Target, a putative papain-like cysteine peptidase (DUF1796) from Paracoccaceae: MNITRFESLGDNCELGFVLKRHQIGYSSLLRWSITSIPVLCDLLRTDFAGLYAFDNLEPCAPKMLLDRGTGVKFHSDMVRDRKFVANHRAVYDQEINKVMHLRLRLQTKLRDPNAIVIYKDKHTPPQSAVQDLADLVSARGGANLLYVTKEGDQAPGSVVRKGPHLYYGRIDRFAEYATVQDSSADVWDAILGNADQMCPMTEPAVEGKESPVPSKS

Starting design, an 88-residue minibinder: DDDDEEDEEDQEDLEDMMFYLQSRYLDDGGLPEVATMLEEAEREGASDSLLDALRRLRRSLSEGDERVVMERIVEVARAYVRWRRRQR

Modelled complex:
């Protein structure tokens, strides 16, 4: 299983712990954000335009900002107790570099046709909304969407291809948010492994038309 | 009464605090912010239960048992929400 193909689009830390167990410890732009399919679709349509602009950020929870320009909610040290801290501009100046770096990493991942980005949602969106998200994910450069759901007729751990760039994974349960580290690990591992096998890997196109790897050692 | 309305807001605040601490723990492999949070809580006169929860979280980070750390994060988040509710 090539675990480096995978990246999270939300919605909580459960997938982060799953990926960490597979030794993927990197930060991700959206892992700690509150997103929804409509918000994700808008981000993808605009290629993340205007994300985290200072004048668009407003406190909306004890440690959370709403980015009014994108609809994304971010955890931030600019906020304490639902209010901007006194030095919130200085905090923003420190945070914006990380946000822009993570945006670039996700944009790069989406241009990789071997990438599999994962979205999970305890609510059951319409299949057409999931398909719209998959279409926008693949439009960035051929990346694939793995949507993980508790619903449907699939056996837990199975993956079904629903379209050229869309895969449904069946989870038996999502972890409770108070114990997100206590995930259904065997079922998650089966989903990831089956998605890796089902979603084909292609050779890097950038090497051009040069001779294939020599047949002798 | 006010408690009923704030119970819904309290749940959202609980989730926000848990997700904040969880995300930082995952990103950094630790929570260096806990020392600052404890200093700030002491300065603001936070409840004994919040101060104790923060100290237990700090201790668990040095011991490195992830399951225990996650339990302490929940304890901090609950104590924080309870303390802020009393200040209203």
């Amino acid at each position: 299983m090539n675990i480096t193909r995978f990246e999270s689009l939300g919605d909580n830390c459960e997938l982060g712990f799953v990926l960490k167990r597979h030794q993927i410890g990197y930060s991700s732009l959206l892992r700690w954000s509150i997103t929804s399919i409509p918000v994700l679709c808008d981000l993808l349509r605009t290629d993340f335009a205007g994300l985290y602009a200072f004048d668009n950020l407003e406190p909306c929870a004890p440690k959370m900002l709403l980015d009014r320009g994108t609809g994304v909610k971010f955890h931030s040290d600019m906020v304490r107790d639902r209010k901007f801290v006194a030095n919130h501009r200085a905090v923003y100046d420190q945070e914006i570099n990380k946000v822009m770096h993570l945006r670039l990493r996700l944009q790069t991942k989406l241009r990789d046709p071997n990438a599999i980005v994962i979205y999970k949602d305890k609510h059951t969106p319409p299949q057409s909304a999931v398909q719209d998200l998959a279409d926008l994910v693949s439009a960035r450069g051929g990346a694939n969407l793995l949507y993980v759901t508790k619903e449907g007729d699939q056996a837990p751990g199975s993956v079904v291809r629903k379209g050229p760039h869309l895969y449904y994974g069946r989870i038996d349960r999502f972890a409770e948010y108070a114990t997100v580290q206590d995930s259904s690990a065997d079922v998650w591992d089966a989903i990831l492994g089956n998605a890796d096998q089902m979603c084909p890997m292609t050779e890097p196109a950038v090497e051009g038309k040069e001779s294939p790897v020599p047949s002798k050692s | 009464d006010d408690d009923d309305e704030e119970d819904e807001e309290d749940q959202e605040d609980l989730e926000d605090m848990m997700f904040y601490l969880q995300s930082r723990y995952l990103d950094d492999g630790g929570l260096p912010e806990v020392a600052t949070m404890l200093e700030e809580a002491e300065r603001e006169g936070a409840s004994d239960s919040l101060l104790d929860a923060l100290r237990r979280l700090r201790r668990s980070l040095s011991e490195g048992d992830e399951r225990v750390v996650m339990e302490r994060i929940v304890e901090v988040a609950r104590a924080y929400v309870r303390w802020r509710r009393r200040q209203r």

The site consisted largely of target loops, including P62, K63, D77, R80 to R82 and Y177 to Q181, along with H75 on a strand and F17 on a helix. The binder met it mainly through helix 1, with further contacts from helices 2 and 4. All structures and binding changes described here were computed, and none was measured. Mutations always refer to the binder, and each variant was built on and compared with the baseline, the best design up to that point.

## Variant 1: Q11M, R24N and V74M

The affinity of the Q11M/R24N/V74M variant was estimated to be lower than that of the baseline. On helix 1, Q11 had only grazed target Y177, and M11 found no steady partner. On helix 4, M74 rested against target A178 as valine had.

The clearest change was at position 24, where the short, neutral asparagine gave up a salt bridge to target D77. Binder Y20 also lost its hydrogen bond to that aspartate. Leaving D77 without these partners was a plausible cost, although the mutations were not tested separately.

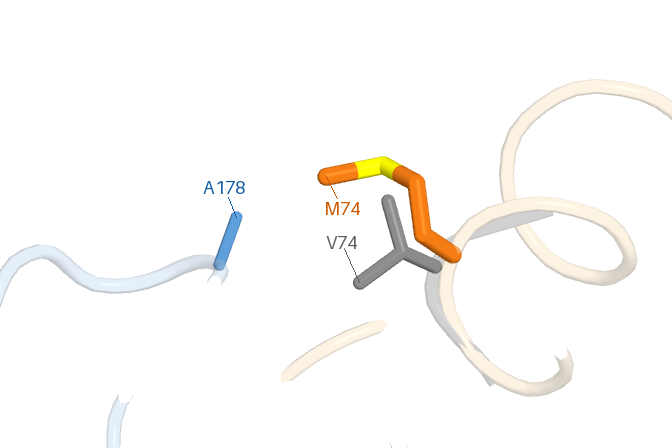
V74M beside target A178, with the old side chain in gray, the new one in orange and target residues in blue. In every panel, a dashed line is a polar contact in that particular model; the discussion ignores those that don't recur across predictions.

## Variant 2: D13Q

Modelled in complex with the target, the D13Q variant appeared to be a much weaker binder. D13, on helix 1, had lain against target P62 and formed a salt bridge with target R82. Glutamine lost the bridge and hardly reached the proline. The site seemed to prefer a short acid that could make both contacts at once.

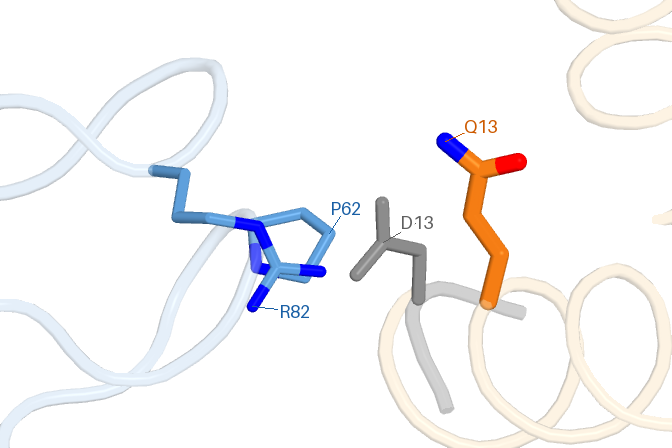
D13Q with target P62 and R82.

## Variant 3: F19M

The F19M mutant was expected to bind more tightly than the baseline. F19, in the middle of helix 1, had contacted only target N12. Methionine kept that contact and also reached target H75 and Y177, perhaps because a slimmer side chain fitted among them more easily than a rigid ring. F19M was carried forward.

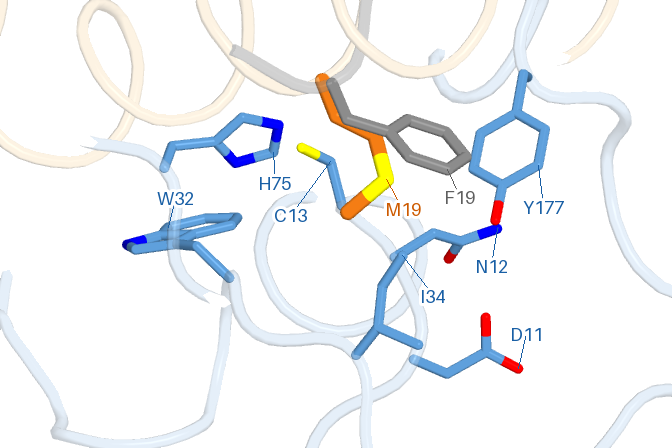
F19M among target residues including N12, H75 and Y177.

## Variant 4: D13Y, D16L and M18Y

Estimated affinity for the D13Y/D16L/M18Y variant fell far below that of the baseline. The complex could not be modelled with confidence, so the new contacts were unknown.

All the mutations lay on helix 1. They removed the D13 salt bridge to target R82, the D16 hydrogen bonds from its side chain to target H75 and the K63 backbone, and the methionine that had rested on target Y177 and A178. Lost polar contacts and added bulk could each have contributed.

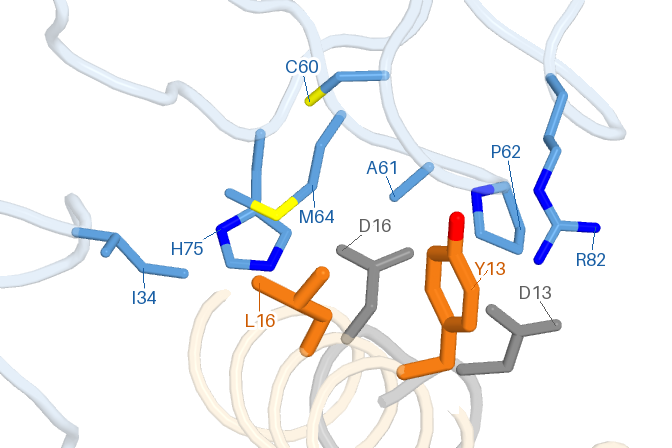
D16L and D13Y near target P62, M64, H75 and R82.

## Variant 5: E15V

In the modelled complex, the E15V variant seemed no different as a binder. E15, on helix 1, had leaned against target Y177, and valine did the same. That contact apparently needed only a little hydrocarbon surface and no charge. The baseline kept E15.

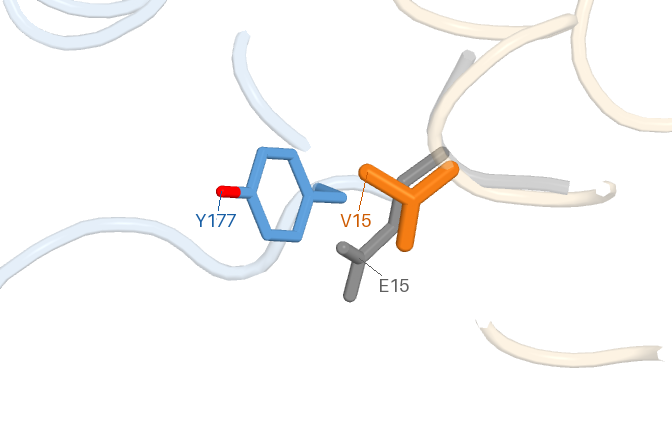
E15V beside target Y177.

## Variant 6: E9Q

The E9Q mutant was predicted to hold the target more firmly than the baseline. E9, early in helix 1, had formed a salt bridge with target R82 in the starting model, but in the current baseline it only brushed that arginine. Glutamine settled against it. With binder D13 already pairing with R82, another acid may have offered less than a well-placed neutral side chain. E9Q joined F19M in the baseline.

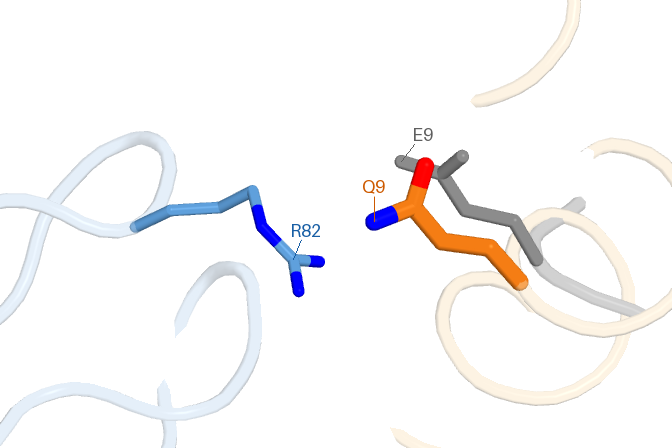
E9Q beside target R82.

## Variant 7: S23N

The affinity of the S23N variant was computed to be below that of the baseline. Serine and asparagine at this helix 1 position both contacted target W32, but binder M19 lost a contact it had been making with target I34. The larger amide may have shifted the helix, though the contacts offered only weak evidence for this.

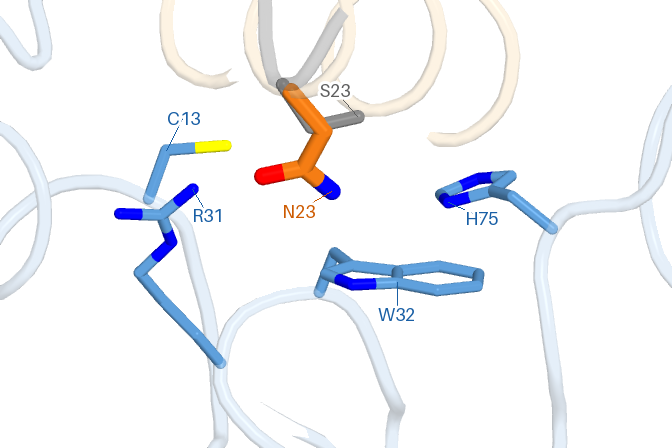
S23N near target R31, W32 and H75.

## Variant 8: D13V, L26Q and D27F

When modelled with the target, the D13V/L26Q/D27F variant looked like a far weaker binder. No reliable placement emerged, leaving only the old contacts to interpret.

Besides removing the D13 salt bridge, the mutations reversed the chemistry at the end of helix 1. L26, which had nestled against target F17, K20 and W32, became polar. D27, which had hydrogen-bonded to target S27 and W32 and paired with target K98, became hydrophobic. Any of these could have mattered.

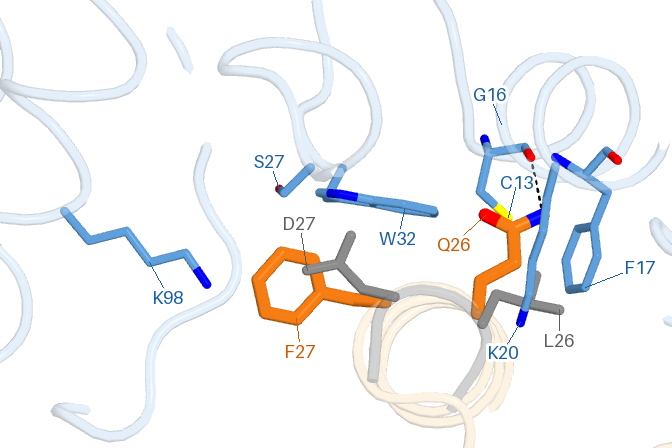
D27F and L26Q near target F17, K20, S27, W32 and K98.

## Variant 9: D16A

The D16A mutant was expected to bind about as well as the baseline. D16 had sat against target A61, P62 and K63, with hydrogen bonds to H75 and the K63 backbone. Alanine made only glancing contacts there, and several others disappeared, including the salt bridge from binder D27 to target K98.

The aspartate's hydrogen bonds may have done little more than repay the cost of stripping water from its charge. D16 stayed in the baseline.

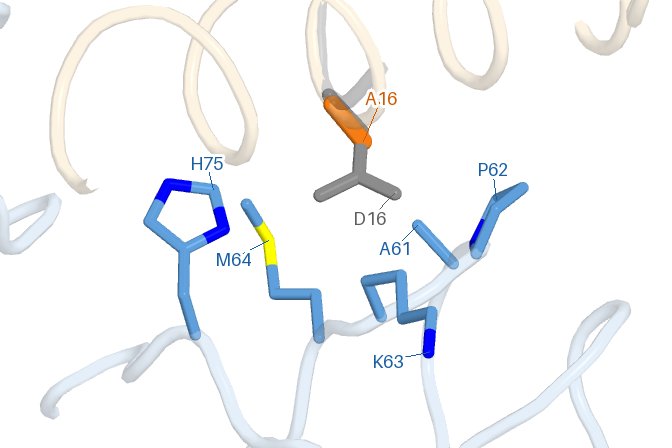
D16A near target A61, P62, K63, M64 and H75.

## Variant 10: Y20E

The Y20E variant's affinity was estimated to be much lower than the baseline's. Y20, on helix 1, had lain along target K63 and H75 and hydrogen-bonded to target D77. Glutamate still touched K63 and H75, with a backbone hydrogen bond to the latter, but it brought a negative charge close to D77. Exchanging a hydrogen bond for repulsion was the likely cause. Binder D27 also lost its contacts with target S27 and K98.

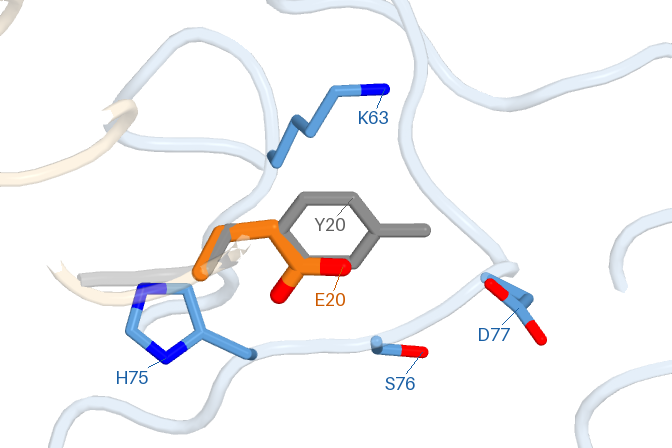
Y20E with target K63, H75, S76 and D77.

## Variant 11: E15H

In its modelled complex, the E15H variant appeared to bind much more weakly. Histidine kept the contact with target Y177 and added target N12, while binder L14 and M70 also gained contacts. However, binder Q22 lost its hydrogen bond to the target Y177 backbone, and binder D27 lost its bond to target S27.

Since valine had been tolerated here, the missing charge was an unlikely explanation. The ring may have disturbed the seating of helix 1, but the contacts did not account for the size of the drop.

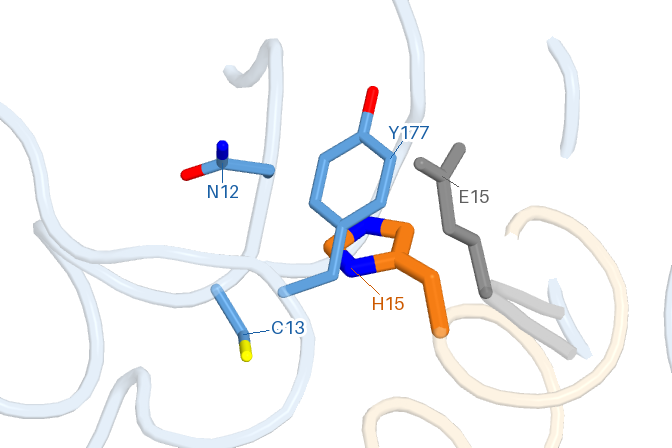
E15H with target N12, C13 and Y177.

## Variant 12: D13Y

The D13Y mutant was predicted to bind less tightly than the baseline. Tyrosine preserved the contact with target P62 but could not form the salt bridge to target R82. Binder M17 also slipped off P62, and binder R84 lost its packing against target D81. As with D13Q, the result pointed to a need for the negative charge. Staying against the proline may have made this the milder loss.

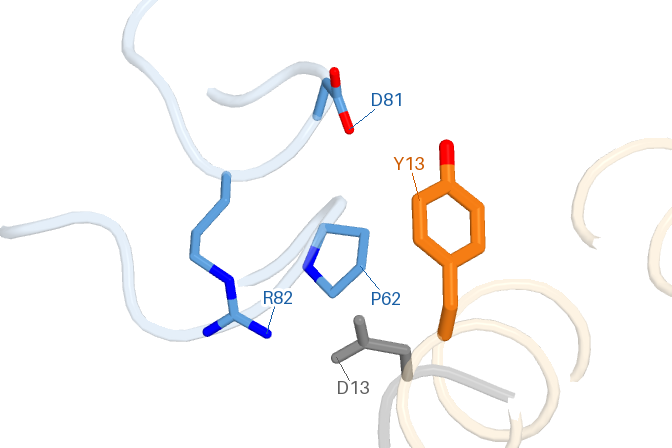
D13Y with target P62, D81 and R82.

## Variant 13: L26M

Computed affinity for the L26M variant was close to that of the baseline. Like leucine, methionine lay against target F17, K20 and W32, and its backbone added a hydrogen bond to K20. Binder Q22 and M70 gained contact with F17, while binder D27 and E66 lost salt bridges to target K98 and K20, respectively. These changes seemed to balance, and L26 was retained.

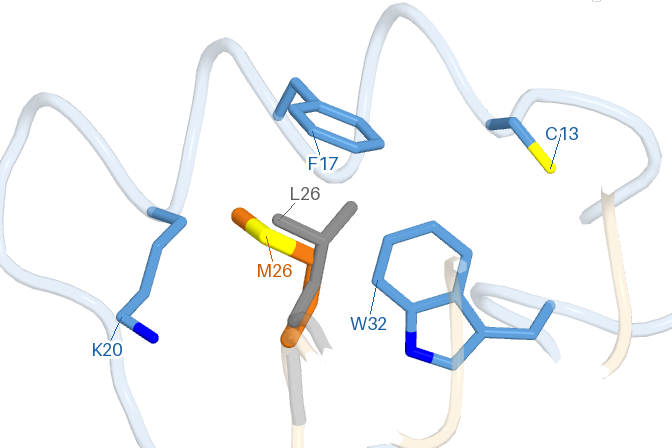
L26M with target F17, K20 and W32.

## Variant 14: D16A, M19S and L26V

Modelled against the target, the D16A/M19S/L26V variant appeared to be a stronger binder. A16 again made only light contacts. S19 exchanged methionine's packing against target N12, I34, H75 and Y177 for a hydrogen bond to H75. V26 kept leucine's partners, target F17, K20 and W32. Binder Q22 and M70 gained contact with F17, although Q22 lost its hydrogen bond to the target Y177 backbone.

Each new side chain was smaller, which may have let helix 1 sit more comfortably. D16A alone had made little difference, so the gain probably involved M19S, L26V or the combination. All three were carried forward.

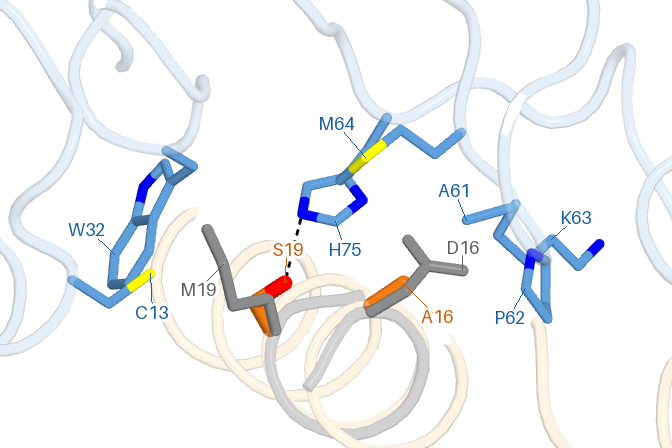
M19S and D16A near target W32, P62, K63 and H75.

## Variant 15: E66L

The E66L mutant was expected to bind much as the baseline did. E66, on helix 4, had formed a salt bridge with target K20, whereas leucine only skimmed target F17 and Q181. Binder Q22 and Y80 gained hydrogen bonds to the target backbone, but binder R84 came near the like charge of target R80. The bridge seemed dispensable, and the baseline was unchanged.

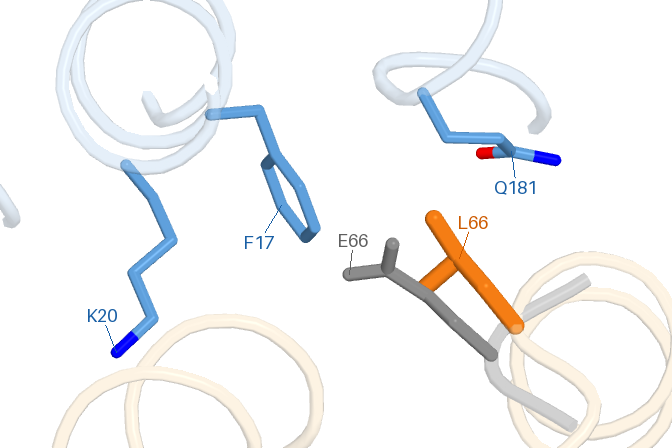
E66L near target F17, K20 and Q181.

## The best design

Variant 14 was the best overall, differing from the start by E9Q, D16A, F19S and L26V. Its interface was modelled with confidence, and its predicted binding was far better than that of the starting design.

Final sequence: DDDDEEDEQDQEDLEAMMSYLQSRYVDDGGLPEVATMLEEAEREGASDSLLDALRRLRRSLSEGDERVVMERIVEVARAYVRWRRRQR

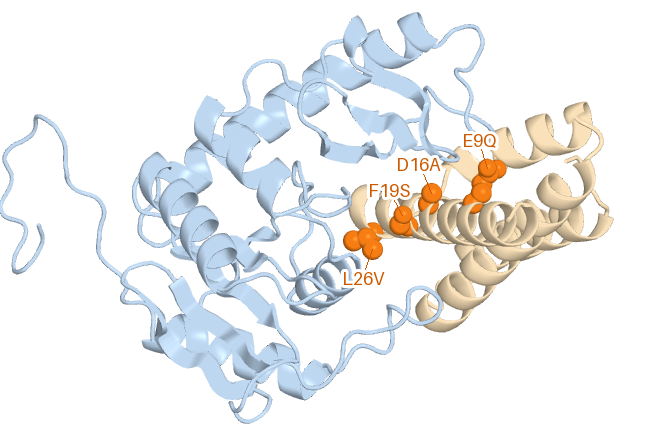
The final complex, with the target in pale blue, the binder in pale orange and side chains that differ from the start as orange spheres.

## What this target wants

The predictions favored a binder anchored through helix 1, with an aspartate at position 13 against target P62 and R82, and a tyrosine at position 20 hydrogen-bonding to target D77. Binder R24 paired with D77 too, though it was never tested alone. Glutamine was preferred over glutamate at position 9.

Modest side chains suited the rest of this face: alanine sufficed at 16, methionine or serine served at 19, and serine beat asparagine at 23. Leucine, methionine and valine all fitted at 26, against target F17 and W32. Binder M18, M70 and V74 supplied further hydrophobic contact along the target's Y177 to Q181 loop, and D27 hydrogen-bonded to target W32, but their individual contributions were not established.

The models argued against removing the charge at position 13, placing an acid at 20 beside target D77, putting histidine at 15 or restoring phenylalanine at 19.